# Minibinder substitutions against a bacterial VapC family toxin

Target, a type II toxin-antitoxin system VapC family toxin: MEKVIIDTDLYIDWINGGGHEDFLIQRPFLRYMSAVVLMELRAGASRQADRALVQRLYDTFARTGRLLNPSPSVFWEAGRVLLLLQRSFHYELKKRFPIINDVLIALTCREIGATLISRNVKDFKTIQRLVPFRLIAIE

Starting minibinder, 67 residues: DDDIDFEAMVLIFLRAFRIIANNPDLSEEEKLDLLDEIYDEVVDKFPGRGDEILEIYEELKKEIKKR

Predicted structure:
């Protein structure tokens, strides 16, 4: 069964409009939840119902043992990838703060052998030029 | 796998809950009635998980009543 991590943007799309059910529900994936994704979902949860929803996502993946923190190795490698993004692709971390989270998510996918599923095609394709990981890009 | 089915069940429940809870045209009573319908559907779809479904249902019901 294929291991996947679902990016924040797909969760938001699905919650708001019901898109991406093929990736989120119907396909027989082994879904891992990134604590970074949950952090982003929680930070954007302005409504009480949204906060309750994010709390239940946390509880569910914690209960099943598929809630992941970035490892120390992932953080260490993220420093190298962020340096190269700045030097080779002219990312300005102050203007592109969310790229830090994207790198942590991608490197977690690489560490556990999971495929990342995301709508952020441009940034993840750029990261992919610096470090290999599997990506399903949704347009 | 039982954990994969549990995760899928939770995602279905949460999508329905968010649509219901954020609908400004529904009264509290109407929201609770719709949540009851979703509860019944989820119990039918996942017959071995009644206790877990009830736990989630009661939690989501409390969230609706806070408003």
């Amino acid at each position: 069964m294929e291991k996947v991590i679902i990016d924040t943007d797909l969760y938001i799309d699905w919650i708001n409009g019901g898109g991406h059910e093929d990736f989120l529900i119907q396909r027989p994936f082994l879904r891992y939840m990134s604590a970074v994704v949950l952090m982003e979902l929680r930070a954007g949860a302005s409504r009480q119902a949204d906060r309750a929803l994010v709390q239940r996502l946390y509880d569910t993946f914690a209960r099943t043992g598929r809630l992941l923190n970035p490892s120390p190795s992932v953080f260490w490698e993220a420093g190298r990838v962020l340096l190269l993004l700045q030097r080779s692709f002219h990312y300005e971390l102050k203007k592109r703060f969310p790229i830090i989270n994207d790198v942590l998510i991608a490197l977690t996918c690489r560490e556990i052998g999971a495929t990342l599923i995301s709508r952020n095609v441009k940034d993840f394709k750029t990261i992919q030029r610096l470090v290999p990981f599997r990506l399903i890009a949704i347009e | 796998d039982d954990d994969i089915d549990f995760e899928a069940m939770v995602l279905i429940f949460l999508r329905a809950f968010r649509i219901i809870a954020n609908n400004p045209d529904l009264s509290e009573e109407e929201k609770l009635d719709l949540l009851d319908e979703i509860y019944d559907e989820v119990v039918d779809k996942f017959p071995g998980r009644g206790d877990e479904i009830l736990e989630i249902y009661e939690e989501l019901k409390k969230e609706i009543k806070k408003r």

Binder helix 1 lies across a hydrophobic target patch that includes Trp14, Ile25, Leu53 and Leu57, while helix 3 faces target Gln48, Ala52, Arg56 and Arg63. All structures and outcomes here are computed, and none is confirmed by experiment.

Each step alters the template, meaning the best binder so far.

## Step 1: p.Ala8Val

Binder Ala8 grazes target Ile25. Per the model, p.Ala8Val probably lowers affinity, so the template stays. The variant cannot be placed reliably, leaving the cause unclear.

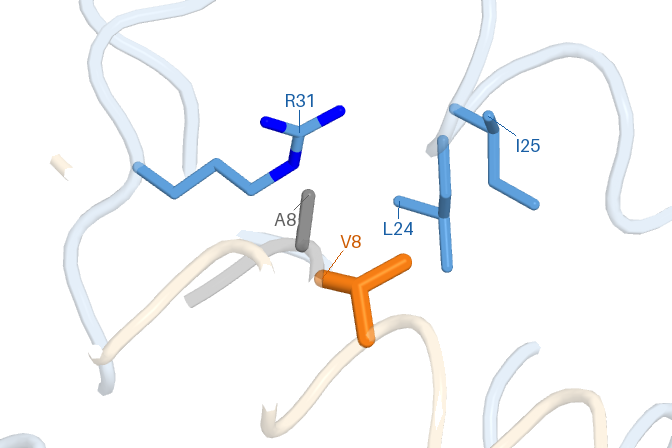
p.Ala8Val beside target Leu24, Ile25 and Arg31, with the old side chain gray, the new one orange and target residues blue. Only one of the repeated predictions is pictured each time, with dashes for its possible hydrogen bonds; the text goes by what most predictions agree on, which may be fewer bonds.

## Step 2: p.Ile4Asn, p.Leu14Ile, p.Arg18Lys

Binder Ile4 rests on target Met1 and Leu30, and Leu14 on target Leu53, Arg56 and Leu57. Binder Arg18 pairs with target Asp50 but approaches target Arg47. Predicted call: greatly enhanced binding, and this becomes the template.

Asn4 hydrogen-bonds to target Arg31 and the Phe29 backbone, Ile14 adds target Ile15, and Lys18 keeps the salt bridge without the nearby like charge. Better polar pairing and less repulsion may both help, though no substitution is isolated.

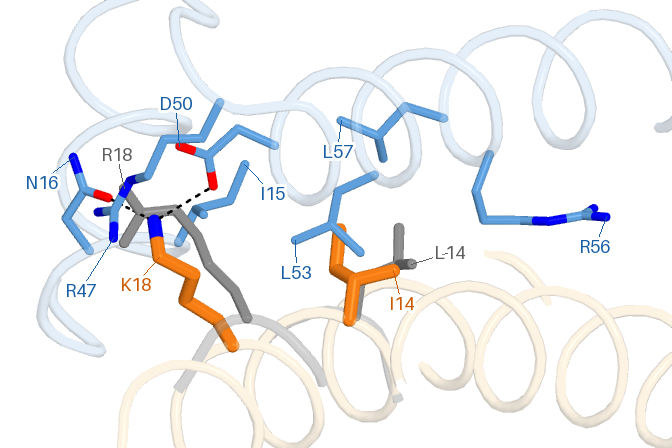
p.Arg18Lys and p.Leu14Ile with target Ile15, Arg47, Asp50 and Leu53.

## Step 3: p.Glu55Ala, p.Glu63Arg, p.Lys66Leu

Binder Glu55 pairs with target Arg63, Glu63 meets target Ala52, and Lys66 skims target Gln48. Modelled binding worsens sharply, and the set is dropped. No dependable complex emerges; removing acids opposite an arginine-rich surface is a plausible cause.

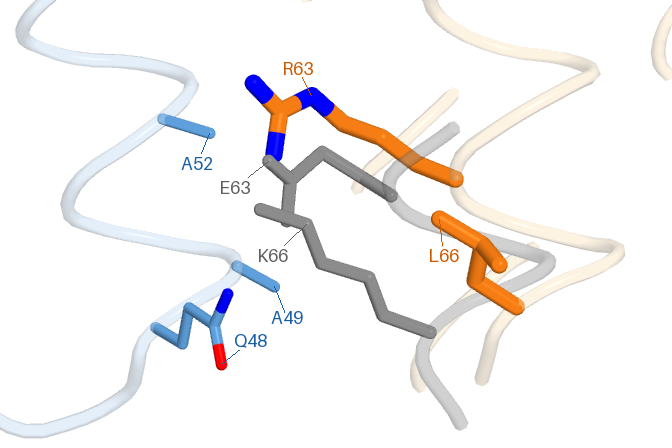
p.Glu63Arg and p.Lys66Leu with target Gln48, Ala49 and Ala52.

## Step 4: p.Leu60Phe

Binder Leu60, on helix 3, only just reaches target Leu53. Relative to the template, p.Leu60Phe is predicted to benefit binding, and it is kept. The ring lies against target Leu53 and Arg56, probably filling space that leucine leaves open.

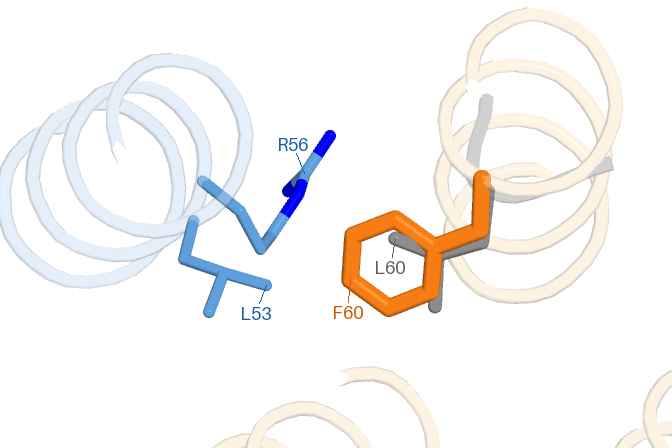
p.Leu60Phe with target Leu53 and Arg56.

## Step 5: p.Arg15Leu, p.Glu55Tyr

Binder Arg15 lies along target Trp14 and hydrogen-bonds to the target backbone at Ile15 and Asn16. Binder Glu55 pairs with target Arg56 and Arg63. The variant is predicted to perform far worse than the template and is discarded. Its placement is uncertain, but leucine cannot make those side-chain hydrogen bonds, nor tyrosine those salt bridges.

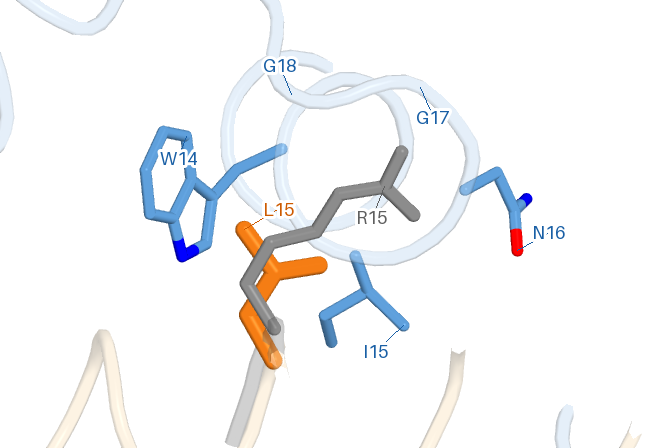
p.Arg15Leu overlaid on the template's pose, with target Trp14 through Gly18.

## Step 6: p.Asp1Glu, p.Lys18Arg, p.Glu52Met

Binder Asp1, Lys18 and Glu52 form salt bridges with target Arg66, Asp50 and Arg63, respectively. The computed verdict is strongly detrimental, so the template stands.

Glu1 finds no lasting partner, and Met52 trades its charge pair for packing on target Thr60 and Arg63. Arg18 keeps its polar contacts but leaves target Ile15 and Leu53. Any of these losses could contribute.

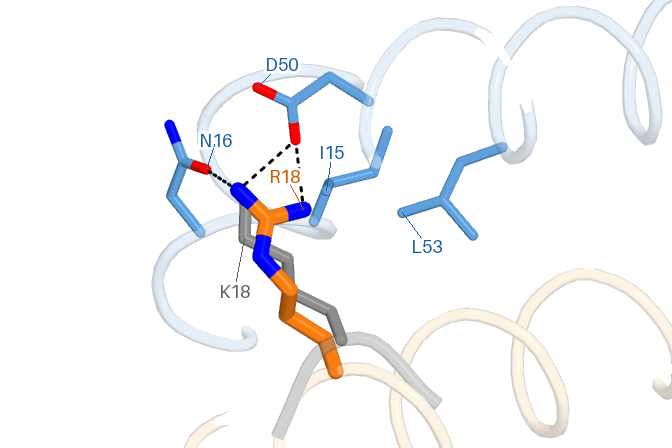
p.Lys18Arg with target Ile15, Asn16, Asp50 and Leu53.

## Step 7: p.Leu11Glu, p.Arg15Asn

Binder Leu11 nestles against target Tyr11, Trp14 and Ile25, while Arg15 reaches the target's Gly17 loop. Per the model, the pair probably lowers affinity greatly, and neither is kept. No reliable arrangement is found; burying a charge and shortening the reach to the loop could both be costly.

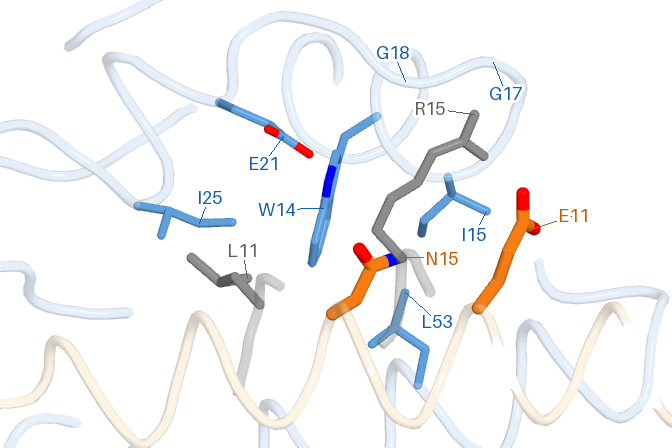
p.Arg15Asn and p.Leu11Glu with target Trp14, Gly17, Glu21 and Ile25.

## Step 8: p.Glu63Val, p.Lys66Asn

Binder Glu63 sits on target Ala52, and Lys66 brushes target Gln48. Predicted call: enhanced binding, and both enter the template.

Val63 contacts target Gln48 and Ala49, binder Phe60 gains target Ala52, and Asn66 remains marginal. A compact nonpolar residue may suit this alanine-lined edge, although the substitutions are not separated.

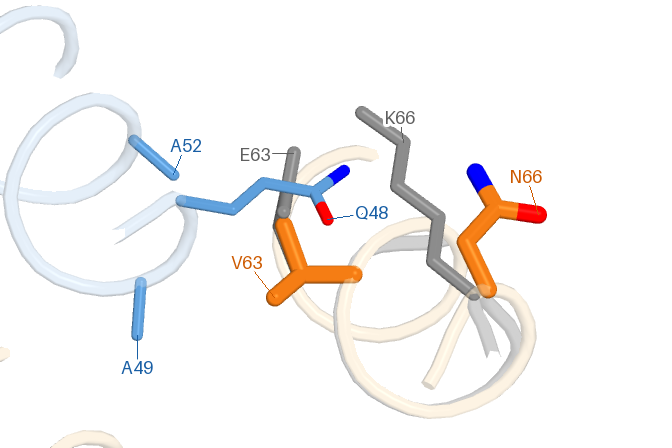
p.Glu63Val and p.Lys66Asn with target Gln48, Ala49 and Ala52.

## Step 9: p.Ala8Val, p.Ala21Ser, p.Glu59Asp

Binder Ala8 grazes target Ile25 and Arg31, and Ala21 target Ala49. Binder Glu59 pairs with target Arg56 near target Asp59. Modelled binding roughly holds, and the template is unchanged.

Val8 settles on target Ile25 and the new aspartate keeps the bridge without the like-charge approach, but binder Asn4 loses its bonds to target Arg31. Gains and losses may cancel.

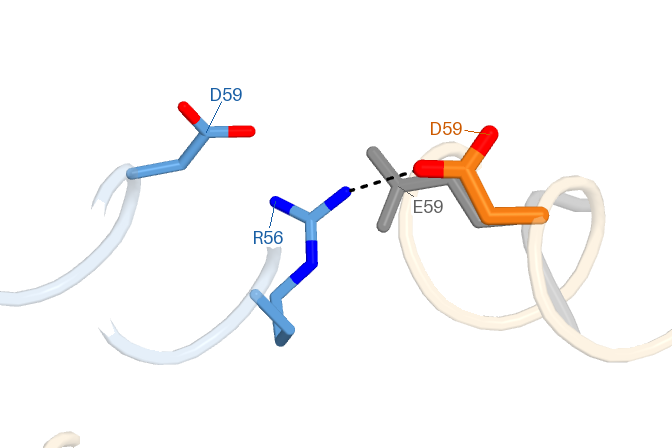
p.Glu59Asp with target Arg56 and Asp59.

## Step 10: p.Asn4Asp

Binder Asn4 hydrogen-bonds to target Phe29 and Arg31, including their backbone. The substitution is expected to be highly detrimental to binding and is rejected. The model gives no trustworthy complex. Aspartate lacks the amide's hydrogen-bond donor and adds charge a turn from binder Glu7, either of which might matter.

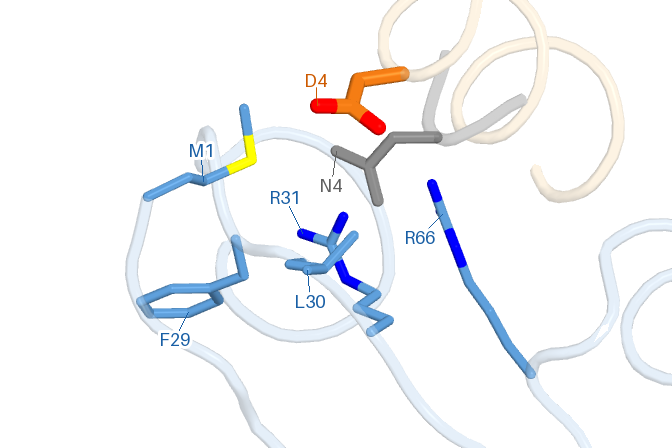
p.Asn4Asp with target Phe29, Leu30, Arg31 and Arg66.

## Step 11: p.Leu11Lys, p.Glu59Thr

Binder Leu11 contacts target Tyr11, Leu24 and Ile25, and Glu59 pairs with target Arg56. In prediction, the variant performs far worse than the template, which stays. Its position is unresolved, but charge in the hydrophobic patch and a forfeited salt bridge are likely liabilities.

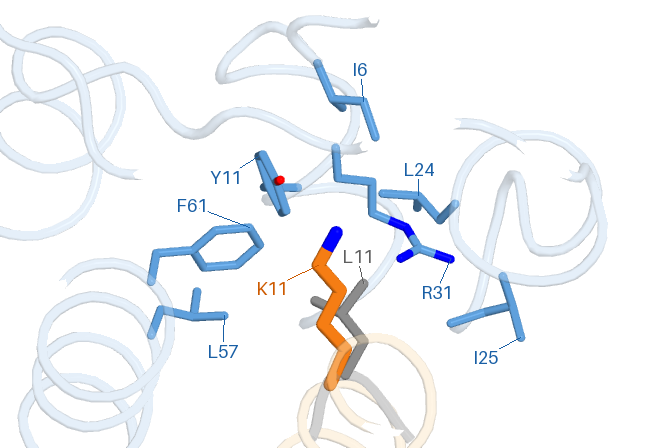
p.Leu11Lys overlaid on the template's pose, with target Tyr11, Leu24 and Ile25.

## Step 12: p.Val63Arg

Binder Val63 rests on target Gln48 and Ala49. The computed verdict is strongly detrimental, so valine remains. The arginine touches target Gln48 and Ala52, while binder Phe60 loses its contact with that alanine. A long charged chain may disturb the packing here, consistent with step 8.

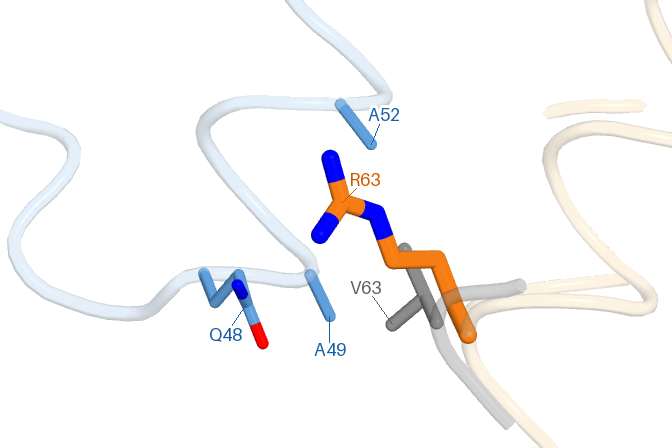
p.Val63Arg with target Gln48, Ala49 and Ala52.

## Step 13: p.Ile14Met, p.Glu55Arg, p.Ile56Ser

Binder Ile14 and Ile56 both lean on target Arg56, and Glu55 pairs with target Arg56 and Arg63. Per the model, the set probably lowers affinity steeply, and it is dropped.

Met14 exchanges target Arg56 for target Ile15, Ser56 hydrogen-bonds to target Arg56, and Arg55 has no stable partner. The charge reversal is a reasonable suspect, but it is not tested alone.

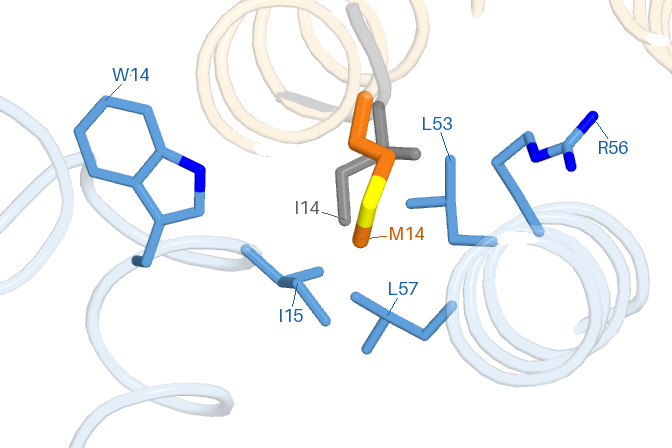
p.Ile14Met with target Ile15, Leu53, Arg56 and Leu57.

## Step 14: p.Leu11Tyr, p.Ile14Met, p.Ile56Asp

Binder Leu11 and Ile14 cover the hydrophobic patch, including target Ile25 and Leu57, and binder Ile56 meets target Arg56. Predicted call: greatly reduced binding, so none is retained. No reliable structure explains this, though tyrosine may be too bulky and aspartate may undo nonpolar packing.

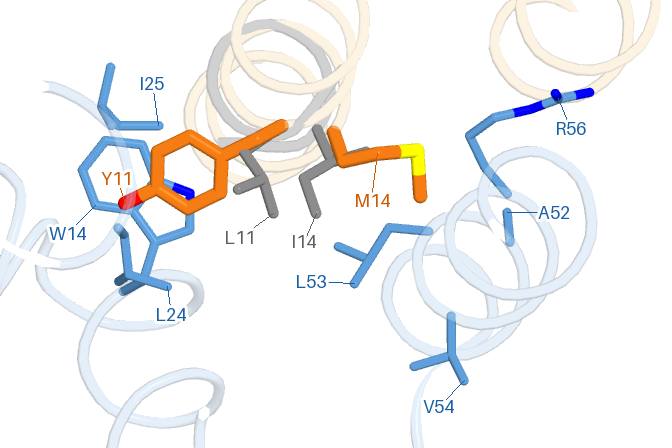
p.Leu11Tyr and p.Ile14Met overlaid on the template's pose, with target Trp14, Ile25, Leu53 and Arg56.

## Step 15: p.Asn4Ala, p.Leu11Ile

Binder Asn4 bonds to the target's Phe29 to Arg31 loop, and Leu11 sits against target Tyr11, Leu24 and Ile25. Modelled binding worsens sharply, and the template stands. The variant cannot be placed with confidence. Alanine removes the amide, and isoleucine's branch near the backbone may fit the patch poorly.

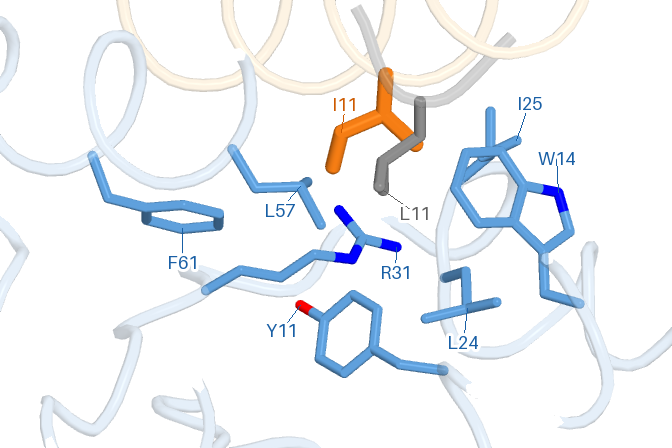
p.Leu11Ile with target Tyr11, Trp14, Leu24 and Ile25.

## Step 16: p.Asn4Asp, p.Glu7Ile

Binder Asn4 holds the same target loop, while Glu7 touches target Phe61, hydrogen-bonds to target Thr64 and pairs with target Arg66. Together the substitutions are expected to be about neutral for binding, and they are not adopted.

Asp4 takes over the salt bridge and bonds to the target Arg31 backbone, while Ile7 keeps target Phe61. Compared with step 10, p.Glu7Ile rescues Asp4, suggesting that this corner accepts either acid but not both.

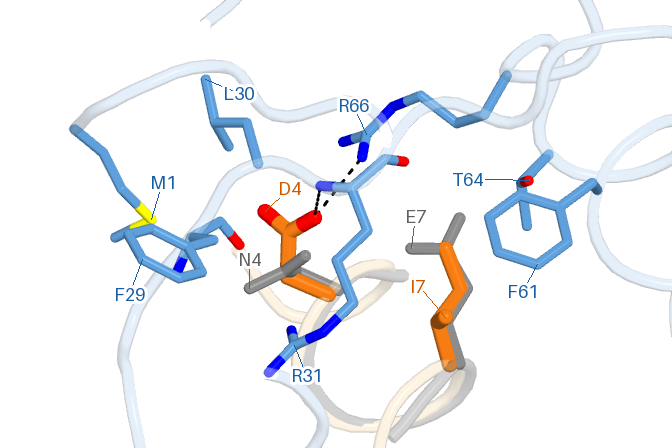
p.Asn4Asp and p.Glu7Ile with target Arg31, Phe61, Thr64 and Arg66.

## Step 17: p.Asn4Trp, p.Ile12Phe, p.Phe17Ile

Binder Asn4 bonds to target Phe29 and Arg31, Ile12 touches target Ile25, and Phe17 touches target Ala49. The variant is predicted to perform worse than the template and is set aside.

Trp4 reaches target Met1, Arg27 and Pro28, Phe12 keeps target Ile25, and Ile17 shifts to target Leu53. The new packing may not repay the lost amide bonds, though the substitutions cannot be separated.

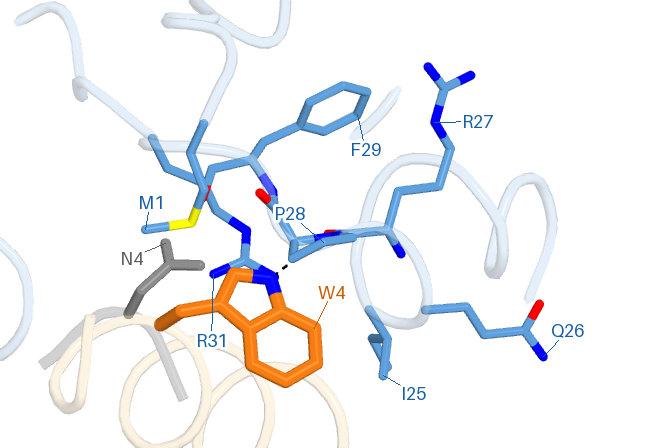
p.Asn4Trp with target Met1, Arg27, Pro28 and Arg31.

## The final design and what the target wants

The best design, predicted to bind far better than the start, carries p.Ile4Asn, p.Leu14Ile, p.Arg18Lys, p.Leu60Phe, p.Glu63Val and p.Lys66Asn.

Final sequence: DDDNDFEAMVLIFIRAFKIIANNPDLSEEEKLDLLDEIYDEVVDKFPGRGDEILEIYEEFKKVIKNR

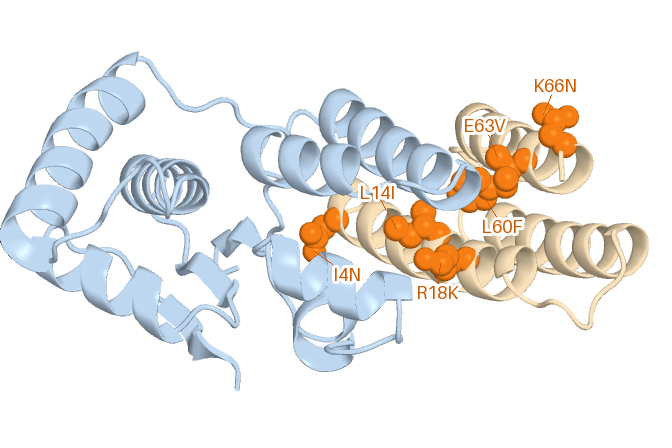
The final complex, target pale blue and binder pale orange, with side chains that differ from the start as orange spheres.

On binder helix 1, the predictions favor aliphatic Leu11 and Ile14 over the hydrophobic patch, flanked by polar anchors: Asn4 at the target's Arg31 loop, Glu7 at target Arg66, Arg15 at the target Ile15 backbone and Lys18 at target Asp50. On helix 3, they favor acids at positions 52, 55 and 59 facing target Arg56 and Arg63, an aromatic ring at 60 and a compact nonpolar residue at 63.

They disfavor arginine at binder position 63 and simultaneous acids at 4 and 7. Every variant that replaces binder Leu11 or Arg15, or removes the negative charge at 52, 55 or 59, is also predicted to bind far worse, although those changes always come with other substitutions.